Side-chain replacements in a nanobody against an autophagy-related protein

The target was an autophagy-related protein: MSFKSEHPIDRRKSEAERIRSKYPDRIPVICEKADKSDIPDIDKKKYLVPADLTVGQFMYVIRKRIKLPPERAIFIFIRNVIPQQASLMSTIYEEEKDEDGFLYITYTGENTFG

The starting nanobody, numbered sequentially like the target, was: EVKLVESGGGLVQPGGSLRLSCAASGRSSGINLMGWYRQTPGKQRDLVAGIDSKGLPFYGDSVKGRFTISRDNTKNTVYLQMNSLKPEDTAVYYCAALQISGEGTIIDDYWGQGTQVTVSS

This is the structural model for those sequences.
């Protein structure tokens, strides 16, 4: 089940605030698989990323976490949009963070938008 | 803390070659990814090349086939061999490293101060 369905919003807000207080230079990110993708599941959903990490660097971390073979493609979506790989996670966080204080990222093995 | 020192930049004619080096020092154990980014004024940093701790490389589209990244784990050093250089490759080249801890969930990054590469006649 999704992180949001497993955790009530007051718990999610408290956790995001705790992370930001303890790790002020890091961004709390939730990364989950798209429901119908054939790509491997991820065993840990919550990540603390530095503000100047690029999207491309984060995608590399996810590839290694799910042990994706190098020939398999991975795509990430934030609010149904594929971000540019050169974009900073901090820029995306400020624009797209959830009301609970987490940035939510979905990964998939297929690009349904082209 | 990890410190990254770049070297090898300079001025070169179109069609020429340069080799960049990036040495990691300090608390460099646990570095999972090293690589190169480049930036021109007014633009975001673009991926040039990266290489993981097992030596698996990856490249940005604009340099594929012309640049080769390699890693010497005994020296914690990454090399970028740049061949067939074009004026469009002119940029400041930054070395970057990722250190991953907390069972893979806590990510730290480090950046060098950059080295200028200029391709012009």
């Amino acid at each position: 089940m999704s992180f949001k369905s497993e955790h009530p919003i007051d718990r999610r807000k408290s956790e995001a605030e705790r992370i930001r207080s303890k790790y002020p230079d890091r961004i709390p990110v939730i990364c989950e698989k798209a429901d119908k993708s054939d790509i491997p599941d991820i065993d840990k959903k919550k990540y603390l990323v530095p503000a100047d990490l690029t999207v491309g660097q984060f995608m590399y971390v996810i590839r290694k976490r799910i042990k994706l073979p190098p020939e398999r493609a991975i795509f990430i979506f934030i609010r149904n949009v594929i971000p540019q790989q050169a974009s900073l996670m901090s820029t995306i966080y400020e624009e797209e963070k959830d009301e609970d204080g987490f940035l939510y990222i979905t990964y998939t093995g297929e690009n349904t938008f082209g | 803390e990890v410190k990254l020192v770049e070297s090898g930049g300079g001025l070169v004619q179109p069609g020429g070659s340069l080799r960049l080096s990036c040495a990691a020092s300090g608390r460099s154990s646990g570095i999972n990814l090293m690589g190169w980014y480049r930036q021109t004024p007014g633009k975001q940093r673009d991926l040039v090349a990266g290489i993981d701790s097992k030596g698996l490389p990856f490249y940005g589209d604009s340099v594929k086939g012309r640049f080769t990244i390699s890693r010497d784990n005994t020296k914690n050093t990454v090399y970028l061999q740049m061949n067939s250089l074009k004026p469009e490759d002119t940029a400041v080249y930054y070395c970057a490293a990722l250190q991953i801890s907390g069972e893979g969930t806590i990510i730290d990054d480090y950046w060098g101060q950059g080295t200028q590469v200029t391709v012009s006649s």

All structures and binding changes here came from computational predictions, and none was measured.

The first design carried p.Ile106Tyr/p.Asp109Tyr in CDR3. Ile106 had grazed target Arg26 and Leu48, while Asp109 lay against target Pro50 and Leu53, near the target's Asp52. When the pair was introduced, predicted binding weakened greatly. No reliable pose emerged, perhaps because the rings were too bulky, and the start remained the working design.

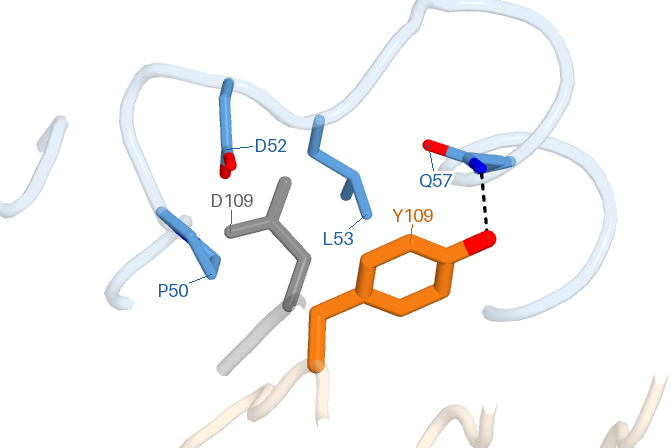
The p.Asp109Tyr site, with the old side chain gray, the new one orange, and target Pro50, Asp52, Leu53 and Gln57 blue. Each close-up shows one of several predicted models, with close polar atoms joined by dashes; only those that persist from model to model count as bonds in the text.

Next came p.Thr105Gly/p.Asp109Ser. In CDR3, Thr105 had rested on target Lys44 and Tyr47, and Asp109 faced the like charge of target Asp52. This binder was predicted to bind more strongly and became the working design. Gly105 kept a backbone hydrogen bond to target Leu48, and Ser109 hydrogen-bonded to target Asp52. Relieving the repulsion plausibly outweighed the loss of binder Glu103's salt bridge to target Lys44, though neither replacement was tested alone.

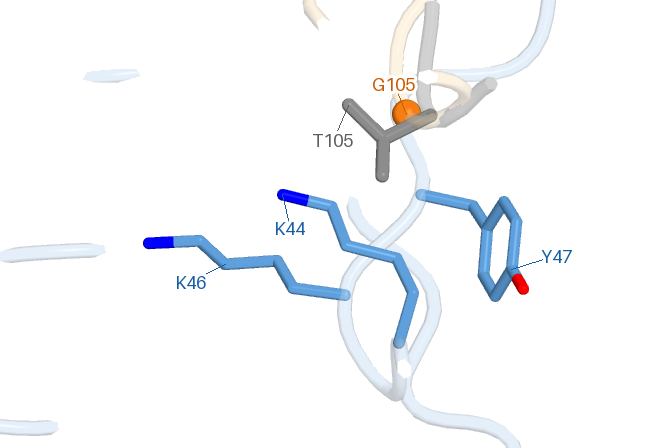
The p.Thr105Gly site beside target Lys44, Lys46 and Tyr47.

In p.Leu56Tyr/p.Gly102Glu, CDR2 Leu56 had only brushed target Lys64, and CDR3 Gly102 target Lys44. The predicted affinity roughly equalled that of the working design, which was retained. Tyr56 reached target Pro70 and binder Ile106 met target Tyr23, but Glu102 found no steady partner. The added contacts apparently counted for little.

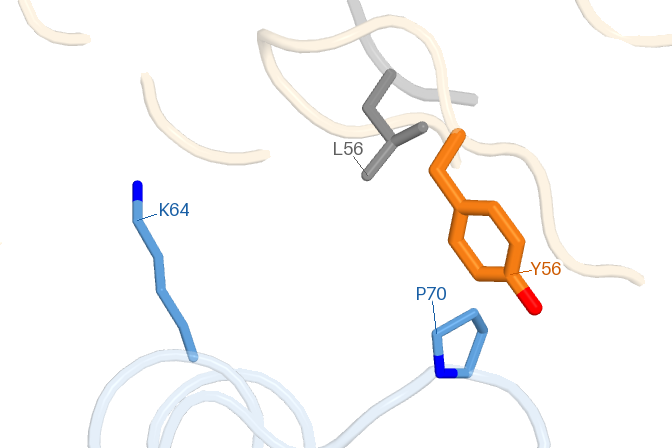
The p.Leu56Tyr site with target Lys64 and Pro70.

The replacements p.Leu98Pro/p.Ile106Glu altered CDR3 where Leu98 sat against target Leu53 and Gln57, and Ile106 skimmed target Arg26 and Leu48. Modelled binding was sharply diminished, and the pair was dropped. With no dependable pose, the cause was uncertain, but proline lacks a backbone amide hydrogen and may have distorted the loop.

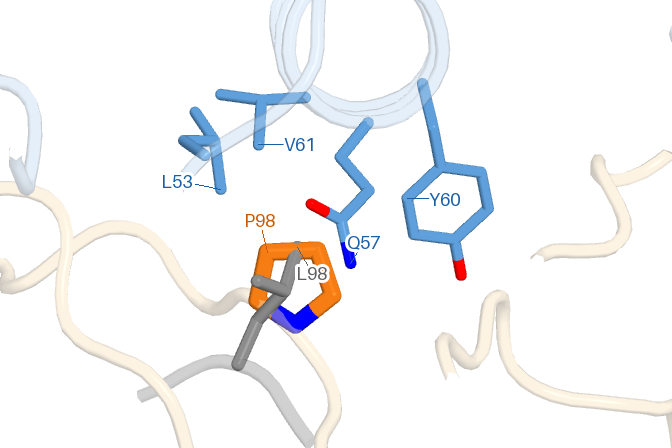
The p.Leu98Pro site among target Leu53, Gln57, Tyr60 and Val61.

With p.Leu98Asn/p.Asp108Phe, the same leucine turned polar, and CDR3 gave up the aspartate that formed a salt bridge with target Arg26. Following these replacements, the binder was expected to bind far less tightly, so neither was kept. It could not be placed with confidence. Losing hydrophobic packing, the charge pair or both could account for this.

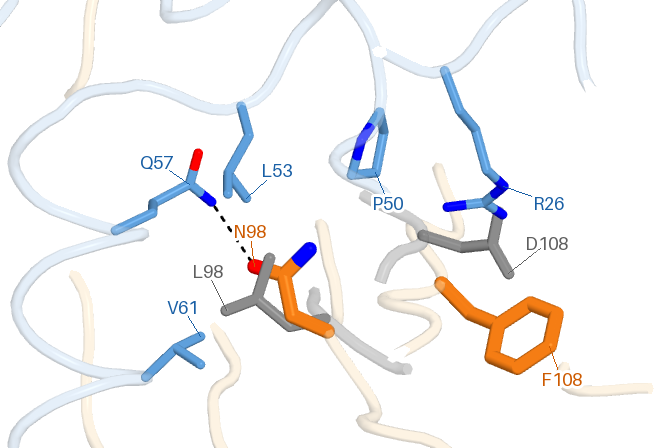
The p.Leu98Asn/p.Asp108Phe sites with target Arg26, Pro50, Leu53, Gln57 and Val61.

The single replacement p.Gly105Asp added a charge where glycine had bonded to target Leu48 through its backbone. The predicted consequence was improved binding, and this became the working design. Asp105 formed salt bridges with target Lys44 and Arg65, the likely source of the gain. The pose shifted too: binder Leu33 met target Gln57, and framework Tyr37 hydrogen-bonded to target Thr54. In exchange, binder Gln44, Phe58 and Ile107 lost their respective contacts with target Ala86, Tyr60 and Leu48.

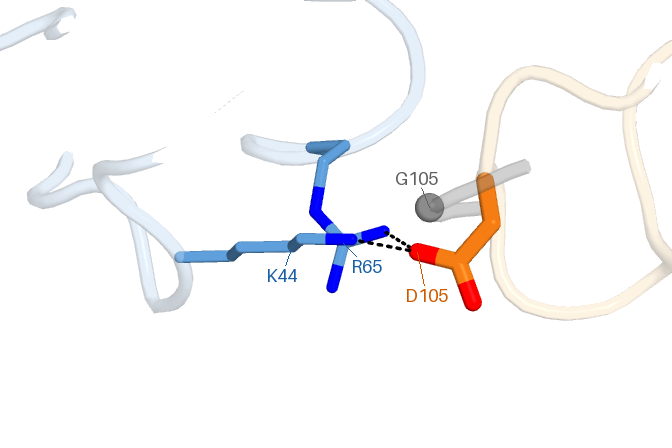
The p.Gly105Asp site with target Lys44 and Arg65, the earlier binder overlaid on the variant's pose.

The design p.Leu33Trp/p.Gly104Tyr enlarged CDR1 Leu33, which lay against target Gln57 and Tyr60, and CDR3 Gly104, which grazed target Val61 and Arg65. When both entered the working design, computed binding weakened severely, and they were discarded. No credible pose was found, suggesting that at least one site lacked room for a ring.

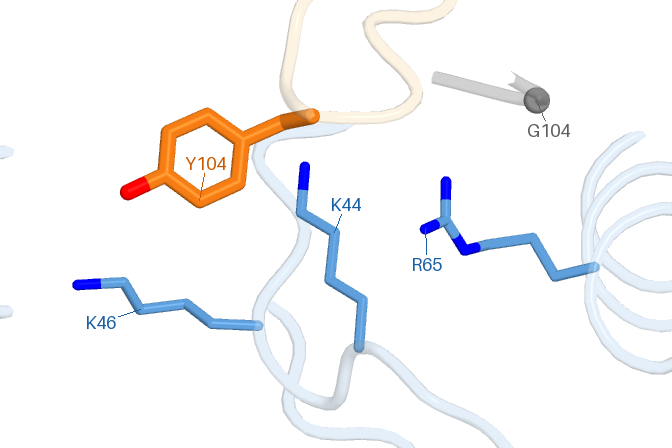
The p.Gly104Tyr site, overlaid on the earlier pose, near target Lys44, Lys46 and Arg65.

Then p.Gly104Thr was evaluated alone, at the same light contact with target Val61 and Arg65. This binder was predicted to bind far more weakly, and glycine stayed. No trustworthy pose resulted. Glycine fits tight spaces and adopts backbone angles that branched threonine resists, and the loop may have needed either property.

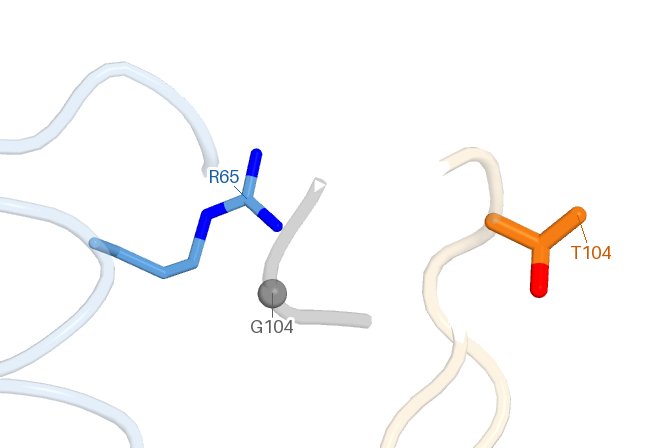
The p.Gly104Thr site, overlaid on the earlier pose, beside target Arg65.

In p.Asn32Ser/p.Lys54Arg, CDR1 Asn32 had leaned on target Tyr60, and CDR2 Lys54 sat near the like charge of target Lys64. The predicted affinity exceeded that of the working design, and both replacements were carried forward. Ser32 only brushed target Tyr60, and Arg54 target Pro70. Arginine is also positive but may have held its charge farther from target Lys64, although the two effects were not separated.

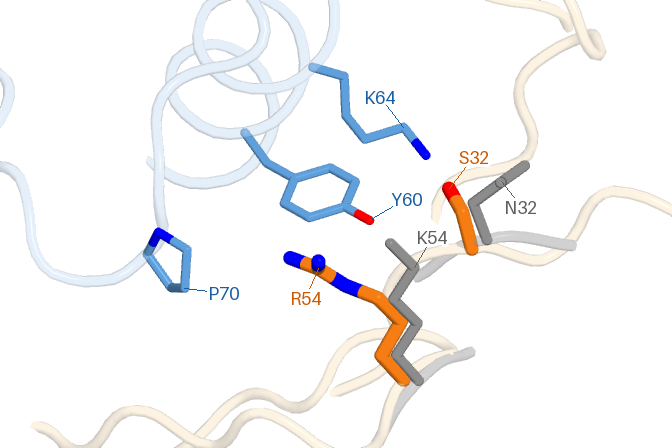
The p.Asn32Ser/p.Lys54Arg sites with target Tyr60, Lys64 and Pro70.

The pair p.Gly104Thr/p.Asp105Gly replaced the glycine beside target Val61 and Arg65 and the aspartate bridging target Lys44 and Arg65. Modelled binding was greatly diminished, and the pair was set aside. In a shifted pose, Thr104 skimmed target Lys44 and Lys46, and Gly105 regained the backbone bond to target Leu48, apparently a poor trade for the salt bridges.

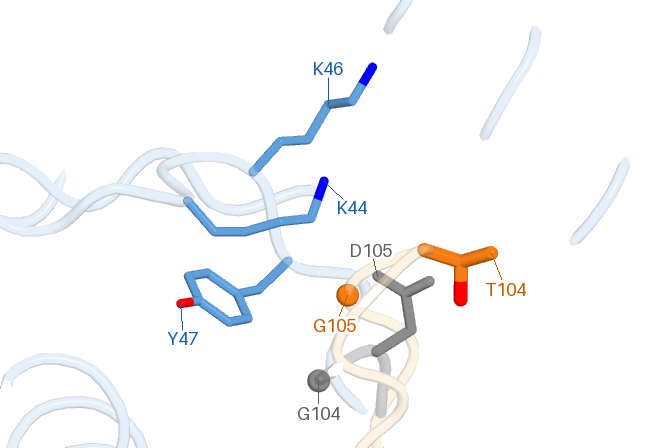
The p.Gly104Thr/p.Asp105Gly sites with target Lys44, Lys46 and Tyr47, the earlier binder overlaid on the variant's pose.

On its own, p.Asp105Gly removed the same bridging carboxylate. Following this reversal, the binder was expected to bind less tightly, so Asp105 stayed. The backbone bond to target Leu48 returned, but the pose moved and binder Tyr37 left target Thr54 for Gln57. The loss was milder than in the previous design, implying that Thr104 had done harm of its own.

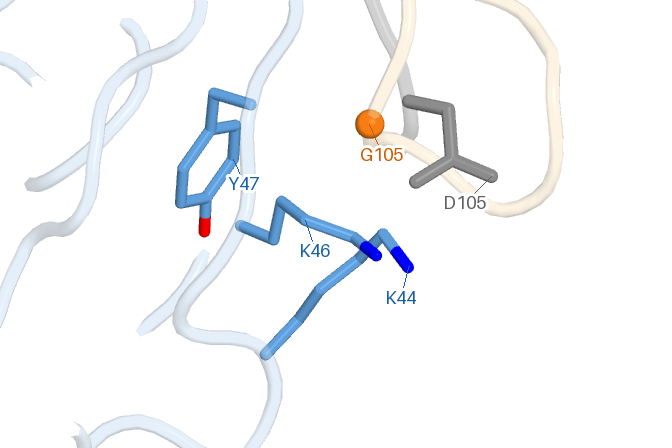
The p.Asp105Gly site with target Lys44, Lys46 and Tyr47, the earlier binder overlaid on the variant's pose.

Two CDR3 isoleucines changed in p.Ile100Tyr/p.Ile107Gln. Ile100 had rested against target Lys64, and Ile107 had made a backbone hydrogen bond to target Arg26. The computed consequence was much worse binding, and both isoleucines were retained. No reliable pose was available to show whether added bulk or added polarity was responsible.

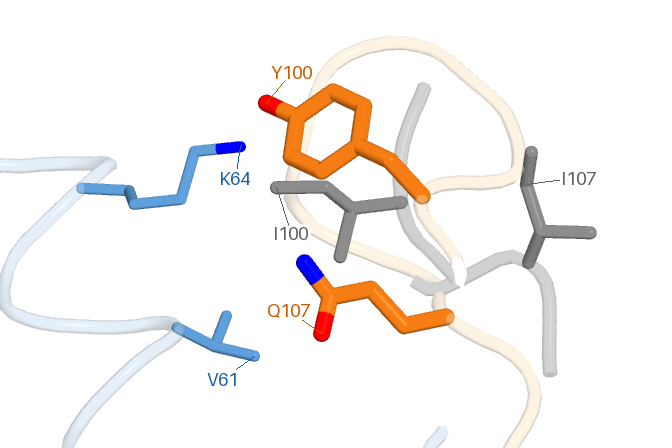
The p.Ile100Tyr/p.Ile107Gln sites with target Val61 and Lys64.

The replacement p.Ser32Gly removed a CDR1 side chain that scarcely reached target Tyr60. When it was introduced, predicted binding was essentially unchanged, and the working design kept serine. Gly32 made a backbone hydrogen bond to target Tyr60, and binder Ile100 settled against target Tyr60 and Val61. The serine side chain therefore seemed dispensable.

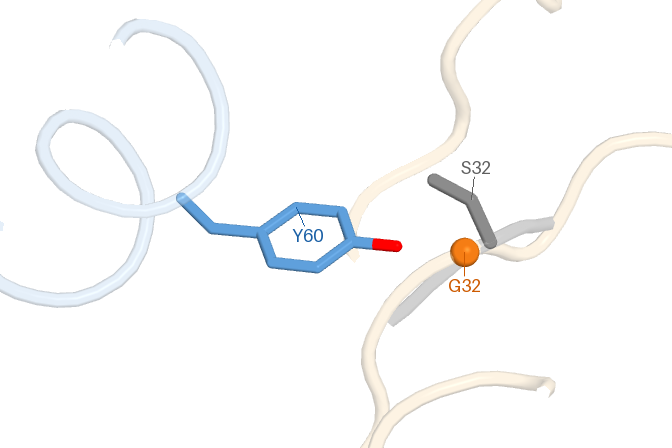
The p.Ser32Gly site beside target Tyr60.

Next evaluated was p.Ile31Leu/p.Gly104Thr. Ile31 in CDR1 had no lasting target contact, while Gly104 lightly touched target Val61 and Arg65. This binder was predicted to bind far more weakly and was not kept. It had no convincing pose, as with Thr104 alone, so the threonine was probably explanation enough.

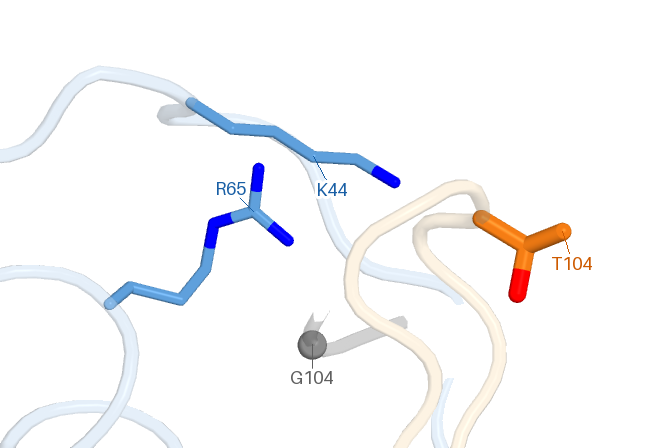
The p.Gly104Thr site, overlaid on the earlier pose, with target Lys44 and Arg65.

In p.Ile31Leu/p.Asp105Gly, the same CDR1 replacement accompanied removal of the aspartate paired with target Lys44 and Arg65. The modelled affinity trailed that of the working design, which stood. Leu31 found no steady partner, and Gly105 again bonded to the backbone of target Leu48 in a shifted pose. The resemblance to p.Asp105Gly alone suggested that Leu31 mattered little.

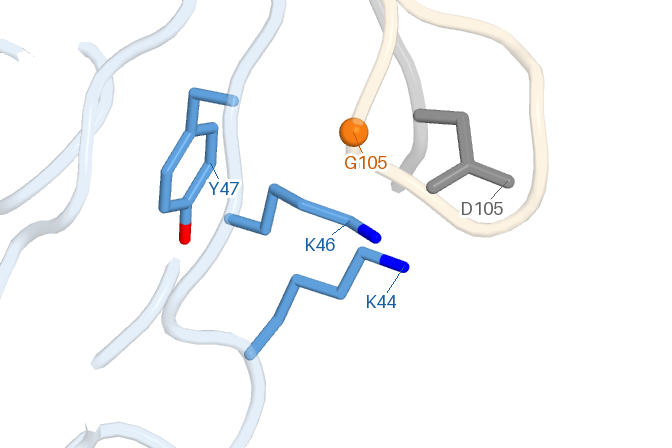
The p.Asp105Gly site near target Lys44, Lys46 and Tyr47, the earlier binder overlaid on the variant's pose.

The design p.Asp52Asn/p.Ala96Ser changed the binder's own Asp52, in CDR2 against target Tyr60, and CDR3 Ala96, which grazed target Gln57. Predicted binding was roughly preserved, and the working design stayed. Asn52 kept the tyrosine contact, and Ser96 hydrogen-bonded to target Gln57. Gains and losses may have cancelled: binder Ser32 gained a hydrogen bond to target Lys64, for example, while binder Glu103 lost its backbone bond to target Arg65.

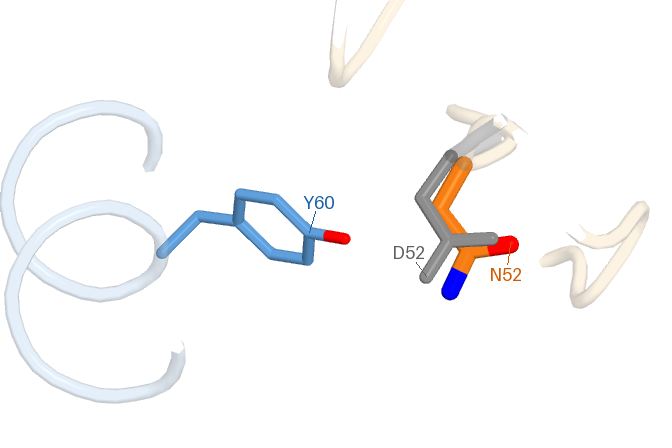
The binder's p.Asp52Asn site beside target Tyr60.

With p.Gln99Arg/p.Gly104Thr, CDR3 changed at Gln99, which had no stable target contact, and at the glycine near target Val61 and Arg65. Following these replacements, the binder was expected to bind far less tightly, and both were dropped. No dependable pose emerged, so arginine apparently could not offset the cost of Thr104.

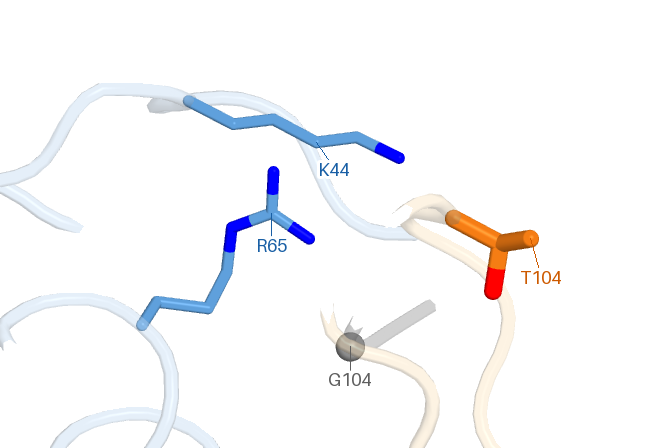
The p.Gly104Thr site near target Lys44 and Arg65, overlaid on the earlier pose.

In p.Leu33Phe/p.Ser109Gly, Leu33 had lain against target Gln57 and Tyr60, while Ser109 hydrogen-bonded to target Asp52 and touched target Leu53. The predicted consequence was much worse binding, and neither was adopted. Phe33 kept only the tyrosine contact, Gly109 merely brushed target Pro50, and a shift in pose separated binder Tyr37 from target Thr54 and Ala86. Either the larger ring or the missing hydroxyl could have been responsible.

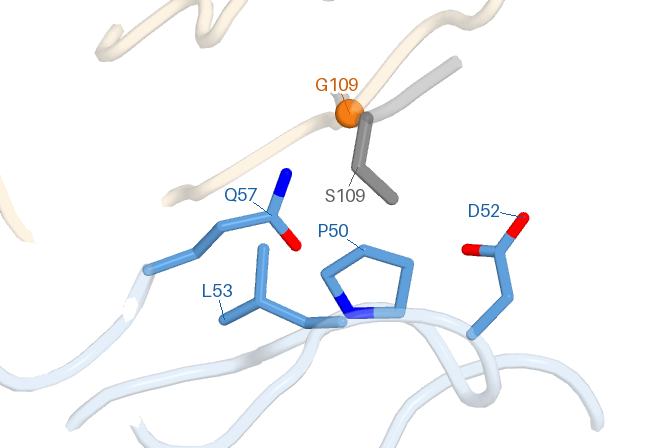
The p.Ser109Gly site with target Pro50, Asp52, Leu53 and Gln57.

The best design overall, predicted to bind far better than the start, carried p.Asn32Ser/p.Lys54Arg/p.Thr105Asp/p.Asp109Ser: EVKLVESGGGLVQPGGSLRLSCAASGRSSGISLMGWYRQTPGKQRDLVAGIDSRGLPFYGDSVKGRFTISRDNTKNTVYLQMNSLKPEDTAVYYCAALQISGEGDIIDSYWGQGTQVTVSS

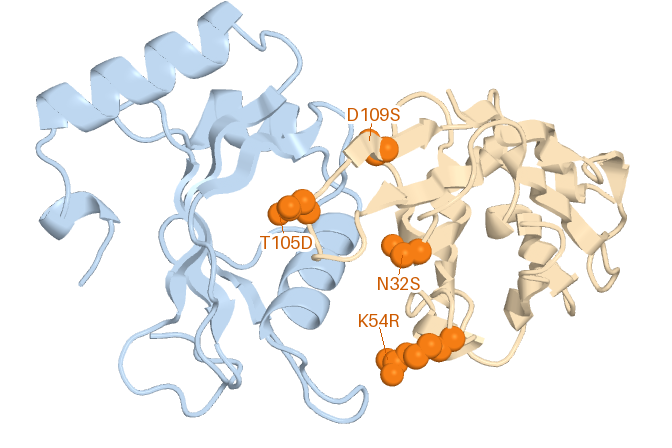
The whole final complex, with the target pale blue, the binder pale orange and side chains that differ from the start as orange spheres.

The predictions favored a CDR3 that matched the target's charges around a hydrophobic center. That meant aspartate at binder position 105 for target Lys44 and Arg65, aspartate at 108 for target Arg26, and a small, neutral hydrogen-bonding residue such as serine at 109 for target Asp52. In the confidently modelled final complex, binder Leu98 covered target Gln57, Tyr60 and Val61. Binder Ile106 lay on target Val49, Pro50, Phe58 and Val61, a patch that binder Ile107 had occupied at the start, suggesting that the loop had slid by one residue.

Outside CDR3, the favored binder set aliphatic Leu33 against target Gln57 and Tyr60, with framework Tyr37 and Trp111 supplying rings and hydrogen bonds around target Thr54 and Asp52. Ser32 and Arg54 were favored as a pair, while binder positions 52, 56, 96 and 102 tolerated the replacements tried without gain. The predictions argued most clearly against putting threonine in place of Gly104 or removing the charge of Asp105. On the weaker evidence of paired replacements, they also disfavored aromatic rings at binder position 33 and giving up the aliphatic side chains at 98, 100, 106 and 107.